# Side-chain replacements in a minibinder against a PadR family regulator

The target was a PadR family transcriptional regulator from Bacteroidota.

Target sequence: MTVISNQLYSGSLKTIVLKLLKEEGPVHGYALTRRVEEITGGKIKLTYGALYPILHKLEQEKAVVTTTGIHNNRTRVYYSLTPKGESVAVSKINELREFIESLQKIIEPQAGLNYA

Starting binder sequence: EETYLVTARDENGNPLKVHIESLGENQYAYFITDGDEDPIDDDILAVVAKDENGDLIIYYKDDNGRMQPVKVELGKTYSIRVKGQTVTVTVERQ

Predicted structure:
């Protein structure tokens, strides 16, 4: 299994969180970390160490709100986008898509070359 | 590479587990849990990590579920109220 360096994707984690909240929110933090693992086969990790600062910043910016509920007799915190957060998410997702497309053009091997 | 010694205790004074994860770029996060070695969101009491300014912060969810930051001075012990209990956290340079 190819390991992707955290350095390559760490700058995209905030946008990944926004995208998942947009499409699957309200969700709890465990669901966010699990979804990234499921979608990428574990090649990209969204850890709680990265998630908590991201969520704090998004809450501070009024892009995310929290609600609490009970799950298995435990208090569980759920995150969802605000209307501002929806707008930010769309903008950031589009920016990331354009970045990925640009990178693809640069790193695509020329015909007949093989990077082994 | 900067690493820290993070120690935490529950309200009875018993040591809590602290997990270390690399965030890349020579940065680390320290997870304080009250559960087994396989933490889920419900088991995490607090996270110690640097913010965008390079300051060490204790992040925890208060009893209303809101994320609270506490700026860390090395060598000081902080009391936080989380999941209905008081947890102490101390961060020292290693």
């Amino acid at each position: 299994m190819t390991v992707i360096s955290n350095q390559l994707y760490s700058g995209s984690l905030k946008t990944i969180v926004l995208k998942l909240l947009k499409e699957e929110g309200p969700v709890h933090g465990y669901a966010l970390t699990r979804r990234v693992e499921e979608i990428t086969g574990g090649k990209i990790k969204l850890t709680y160490g990265a998630l908590y600062p991201i969520l704090h910043k998004l809450e501070q910016e009024k892009a995310v709100v929290t609600t609490t509920g009970i799950h298995n007799n435990r208090t569980r915190v759920y995150y969802s986008l605000t209307p501002k957060g929806e707008s930010v998410a769309v903008s950031k997702i589009n920016e990331l898509r354009e970045f990925i497309e640009s990178l693809q053009k640069i790193i695509e091997p020329q015909a007949g070359l093989n990077y082994a | 590479e900067e690493t820290y010694l993070v120690t935490a205790r529950d309200e009875n004074g018993n040591p809590l587990k602290v997990h270390i994860e690399s965030l890349g770029e020579n940065q680390y996060a320290y997870f304080i849990t009250d559960g087994d070695e396989d933490p889920i969101d419900d088991d995490i009491l607090a996270v110690v990590a640097k913010d965008e300014n390079g300051d060490l912060i204790i992040y925890y969810k208060d009893d209303n579920g809101r994320m609270q930051p506490v700026k860390v001075e090395l060598g000081k012990t902080y009391s936080i109220r989380v999941k209905g209990q008081t947890v102490t956290v101390t961060v020292e340079r290693q």

All structures and outcomes below were predicted computationally, and none was tested in the lab.

1. The first mutant carried Asn64→Gly, in a binder loop where the asparagine only grazed the target's Thr68. Predicted binding was essentially unchanged, and the starting design remained the incumbent. Glycine made no lasting contact, which suggested that the original side chain had contributed little.

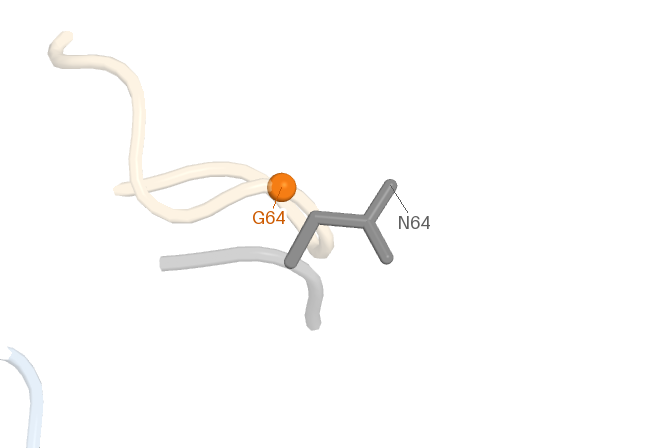
Asn64→Gly, with the old side chain in gray and the new residue in orange; target residues, blue in other close-ups, are too distant to appear. These views use one predicted model apiece and draw its polar contacts as dashes; a bond that most other predictions lack is treated as absent in the text.

2. Asp42→Tyr replaced a loop residue that formed a salt bridge with the target's Arg76 and rested against its Arg74. This was predicted to weaken binding. The mutant could not be placed reliably on the target, but losing a negative charge beside two arginines was a plausible cause.

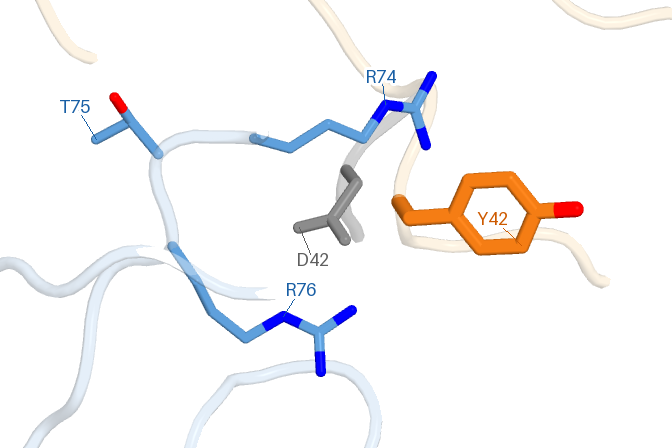
Asp42→Tyr overlaid on the earlier design's pose, with target Arg74, Thr75 and Arg76.

3. In the binder's second strand, Leu23→Phe changed a residue that touched target Ala50 and hydrogen-bonded through its backbone to target Asn6. The mutant was a poorer predicted binder. Its position on the target was uncertain, so crowding by the larger, stiffer ring was only a guess.

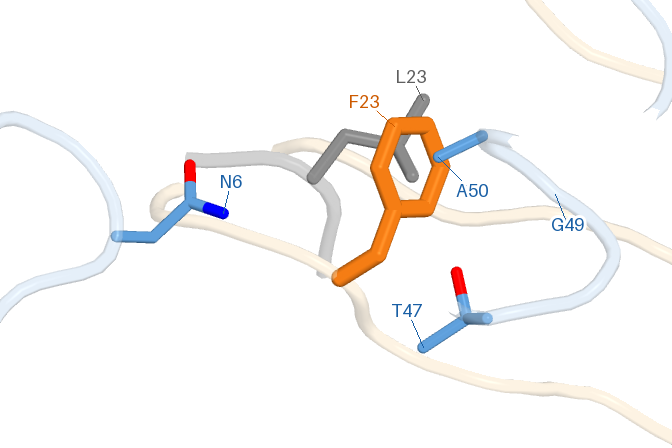
Leu23→Phe with target Asn6, Thr47, Gly49 and Ala50.

4. Ala29→Leu enlarged a third-strand side chain that lay against Gly49 in a target helix. The replacement was computed to be unfavorable, and no dependable binding mode emerged. A glycine lets a partner approach a helix closely, so there may have been room for a methyl group but not for leucine.

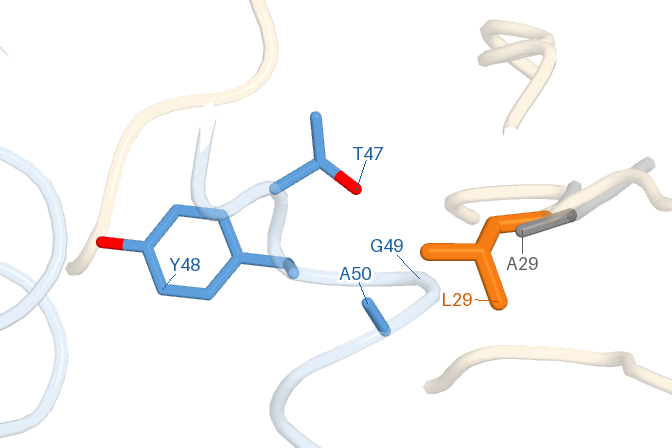
Ala29→Leu superimposed on the earlier design's pose, beside target Thr47, Tyr48, Gly49 and Ala50.

5. Asp41→His altered a loop residue nestled among target Gly29, Tyr30 and Tyr48. The aspartate hydrogen-bonded to the backbone of Gly29 and to target Tyr52, while its own backbone bonded to Tyr48. The change was expected to reduce affinity. No trustworthy arrangement of the complex resulted; a bulkier, mostly neutral ring probably could not reproduce the carboxylate's hydrogen bonds.

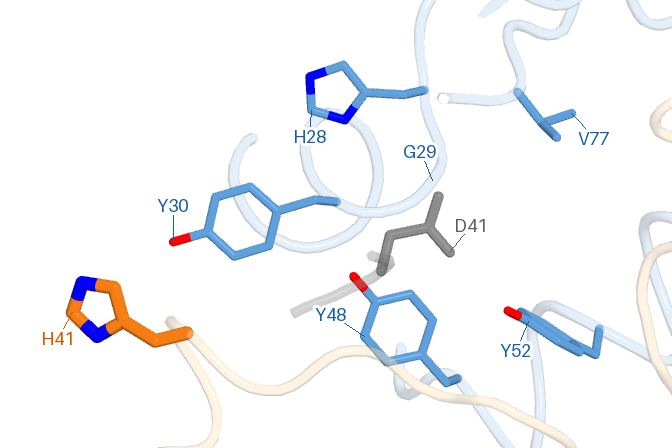
Asp41→His laid onto the earlier design's pose, among target residues including Gly29, Tyr30, Tyr48 and Tyr52.

6. Gly65→Leu added a side chain in the sixth strand, where glycine had only brushed target Thr66, Thr68 and Val77. It was predicted to strengthen binding, and this mutant became the incumbent. Leucine settled against Thr68 and Val77, although binder Asp42 lost its contact with target Arg74. The gain likely came from covering nonpolar groups on the target's strands that glycine could hardly reach.

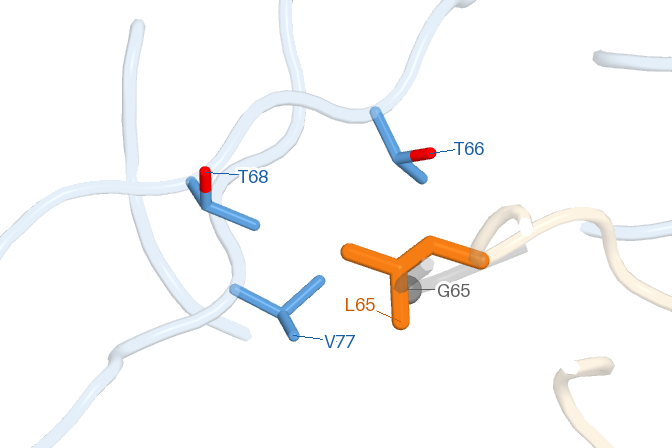
Gly65→Leu with target Thr66, Thr68 and Val77.

7. In the fourth strand, Ala49→Leu replaced a residue in marginal contact with target Gly49 and Pro53. The replacement was predicted to be damaging. Leucine did reach Pro53, but binder Ala29 left target Gly49, and binder Asp41 and Tyr59 lost their interactions with target Tyr52. Despite some gains elsewhere, the extra bulk seemed to shift the binder's sheet on the target helix.

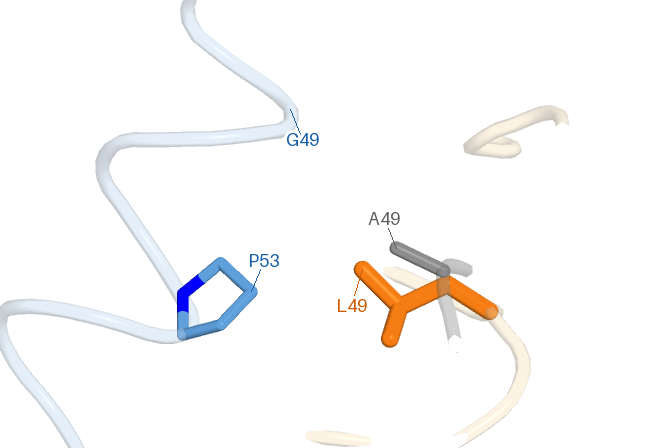
Ala49→Leu beside target Gly49 and Pro53.

8. Asp42→Leu put an aliphatic side chain at the loop position that formed a salt bridge with target Arg76. Predicted binding was weaker than the incumbent's, and the mutant's placement was unresolved. Since tyrosine and leucine differ in shape but both lack charge, the missing carboxylate was the simplest shared explanation.

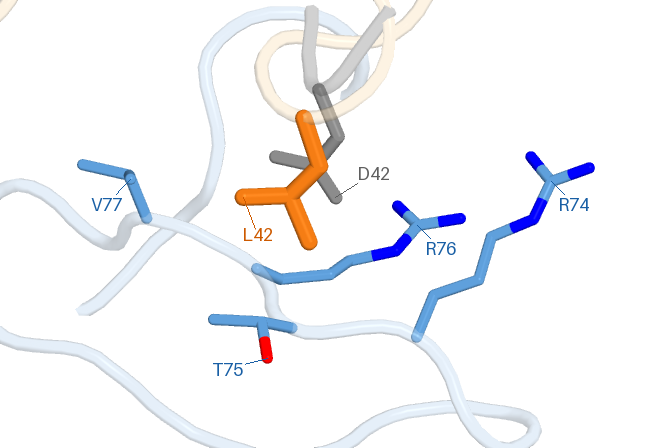
Asp42→Leu with target Arg74, Thr75, Arg76 and Val77.

9. Ile44→Thr made a loop residue smaller and more polar where it lay against target Tyr48 and Tyr52. This was expected to reduce affinity. Threonine kept only the Tyr52 contact. Among other rearrangements, binder Asp41 lost its backbone hydrogen bond to Tyr48 and binder Leu65 left target Val77. Spanning both aromatic rings probably required isoleucine's larger hydrophobic surface.

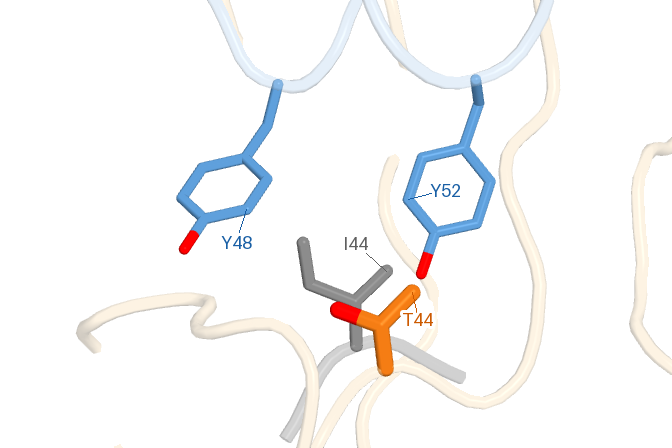
Ile44→Thr next to target Tyr48 and Tyr52.

10. Pro39→Tyr exchanged a loop proline that just skimmed target Tyr48. The result was computed to be unfavorable. The new ring made fuller contact with Tyr48, but binder Asp41 traded its hydrogen bond to target Tyr52 for one to the backbone of target Gly29. Proline's rigidity may have helped shape this loop in a way the added contact could not repay.

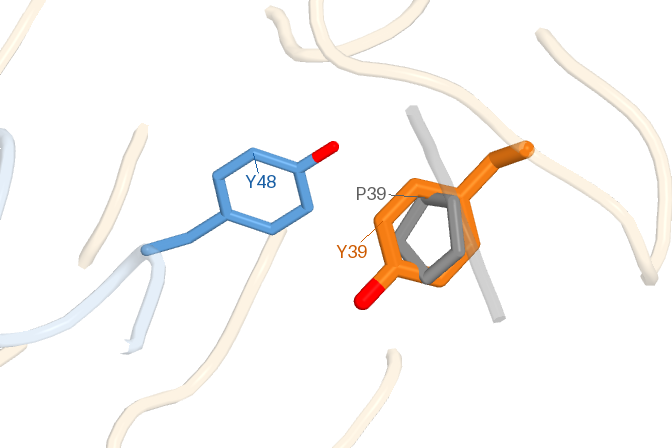
Pro39→Tyr with target Tyr48.

11. Glu21→Tyr replaced a second-strand residue that leaned on target Thr47 and hydrogen-bonded to the backbone of target Gly49. This mutant was a far poorer predicted binder, with no well-defined position on the target. Backbone amides at the start of a helix are good partners for a carboxylate, and tyrosine presumably could not fill that role.

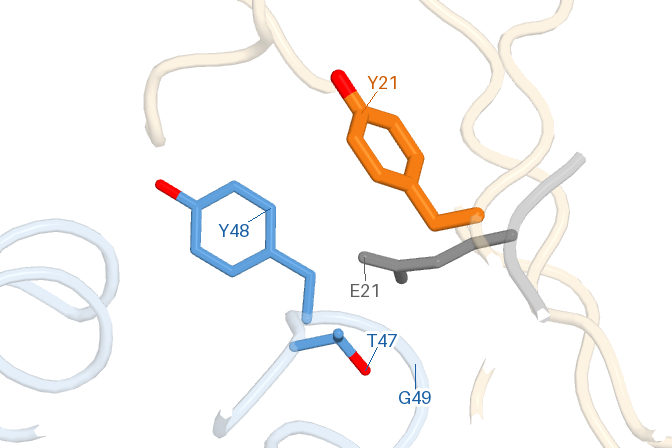
Glu21→Tyr with target Thr47, Tyr48 and Gly49.

12. Leu45→Tyr changed a fourth-strand residue that had no persistent contact with the target. It was predicted to be advantageous and joined Leu65 in the incumbent. Tyrosine did not engage the target either. Instead, binder Phe31 and Val47 gained contact with target Tyr48, binder Leu23 moved from target Gly49 to Thr47, and binder Ala29 left Gly49. The benefit may have come from a change in seating, though the contacts did not show how tyrosine would cause it.

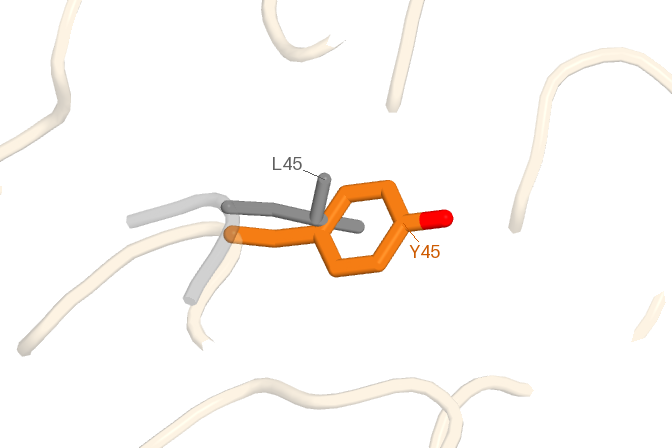
Leu45→Tyr, with no target residue near enough to draw.

13. Ser22→Ile introduced a hydrophobic side chain at a second-strand position with no regular partner on the target. The replacement was predicted to be tolerated, with no clear gain, and was not carried forward. Isoleucine found no partner either, probably because it pointed away from the face used by binder Glu21 and Leu23.

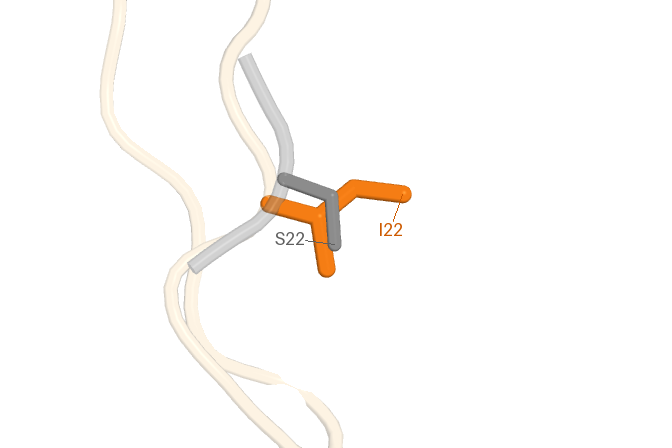
Ser22→Ile, with no target residue in drawing range.

14. Glu21→Ser shortened and neutralized the second-strand residue resting on target Thr47. It was predicted to weaken binding greatly. Serine scarcely reached Thr47, and nearby contacts shifted, with binder Leu23 moving from Thr47 to target Ala50. With both a large and a small neutral residue faring badly, the position appeared to need glutamate's charge, perhaps along with its reach.

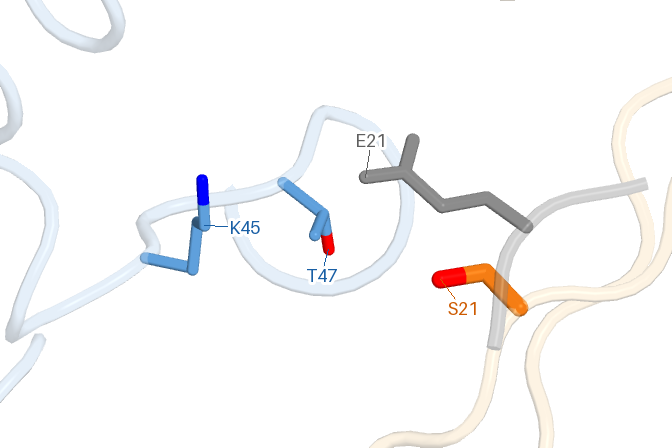
Glu21→Ser with target Lys45 and Thr47.

15. Asp43→Gln substituted a neutral amide for a loop carboxylate that formed a salt bridge with target Arg74. Affinity was expected to fall sharply. Glutamine made only glancing contact with the arginine, and binder Asp41 and Lys61 lost their interactions with target Tyr52, although Asp41 found other hydrogen bonds. Removing the charge likely loosened an anchor for the acidic loop.

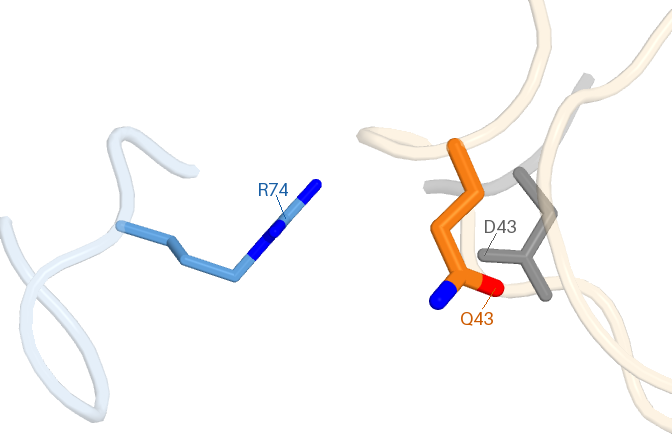
Asp43→Gln beside target Arg74.

16. Phe31→Val trimmed a third-strand side chain that sat against target Tyr48. This was expected to enhance affinity substantially, and the mutant took over as the incumbent. Valine itself hardly touched Tyr48, but binder Glu21 now lay against that residue and hydrogen-bonded to the backbones of target Tyr48 and Gly49. Removing the ring may have let the glutamate settle at the start of the helix, and valine's branched side chain also suits a strand.

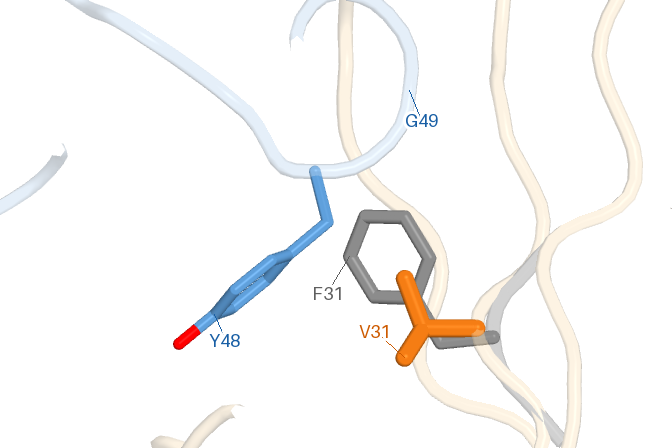
Phe31→Val with target Tyr48 and Gly49.

17. Asp43→Glu lengthened the acidic loop residue paired with target Arg74. The change was computed to be about neutral, so the incumbent stood. Glutamate lay against Arg74 without the salt bridge, while binder Asp42 gained contact with Arg74 and lost a hydrogen bond to target His71. Set beside the glutamine mutant, this suggested that nearby negative charge mattered more than exact pairing geometry.

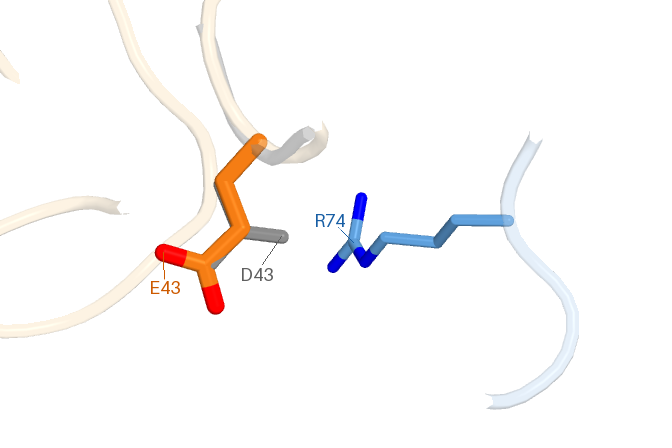
Asp43→Glu beside target Arg74.

The best design combined Gly65→Leu, Leu45→Tyr and Phe31→Val. It was a far better predicted binder than the starting design, and its interface was modelled with confidence.

Final binder sequence: EETYLVTARDENGNPLKVHIESLGENQYAYVITDGDEDPIDDDIYAVVAKDENGDLIIYYKDDNLRMQPVKVELGKTYSIRVKGQTVTVTVERQ

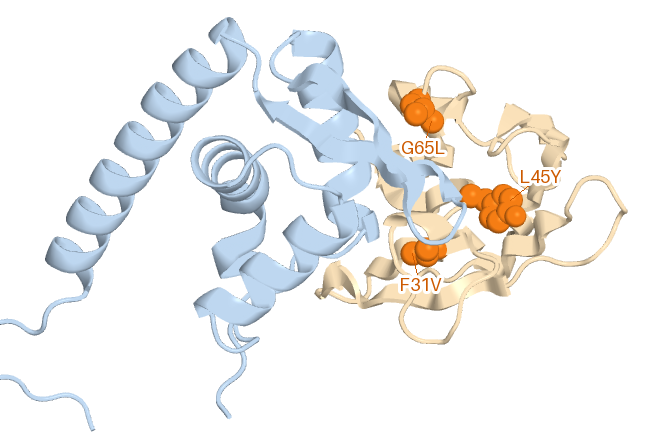
The whole final complex, with the target in pale blue, the binder in pale orange and side chains that differ from the start as orange spheres.

The predictions favored a binder with well-placed carboxylates. Binder Glu21 met the target backbone at Tyr48 and Gly49, and binder Asp41 sat among target Gly29, Tyr30, Tyr48 and Tyr52. Binder Asp42 and Asp43 paired with target Arg76 and Arg74, respectively. Every replacement that removed one of these acids weakened predicted binding, most severely at positions 21 and 43, while either acid served at 43.

Around these anchors, the predictions favored hydrophobic side chains sized to their sites: isoleucine at binder position 44 across target Tyr48 and Tyr52, and leucine at 65 over target Thr68 and Val77. Where the binder's sheet approached the helix around target Gly49, smaller residues were preferred, namely alanine at 29 and 49, valine at 31, and leucine over phenylalanine at 23. Tyrosine was favored at 45, apparently indirectly. Binder Tyr59 and Met67 also covered target Tyr52 and His56, and binder Glu52 paired with target Lys57, but these positions were never varied.

The changes to avoid, on these predictions, were neutralizing the acidic anchors, adding bulk opposite target Gly49, making binder position 44 small and polar, and exchanging binder Pro39 for an aromatic residue. A new contact was no guarantee of better predicted binding when it disturbed the interactions around it.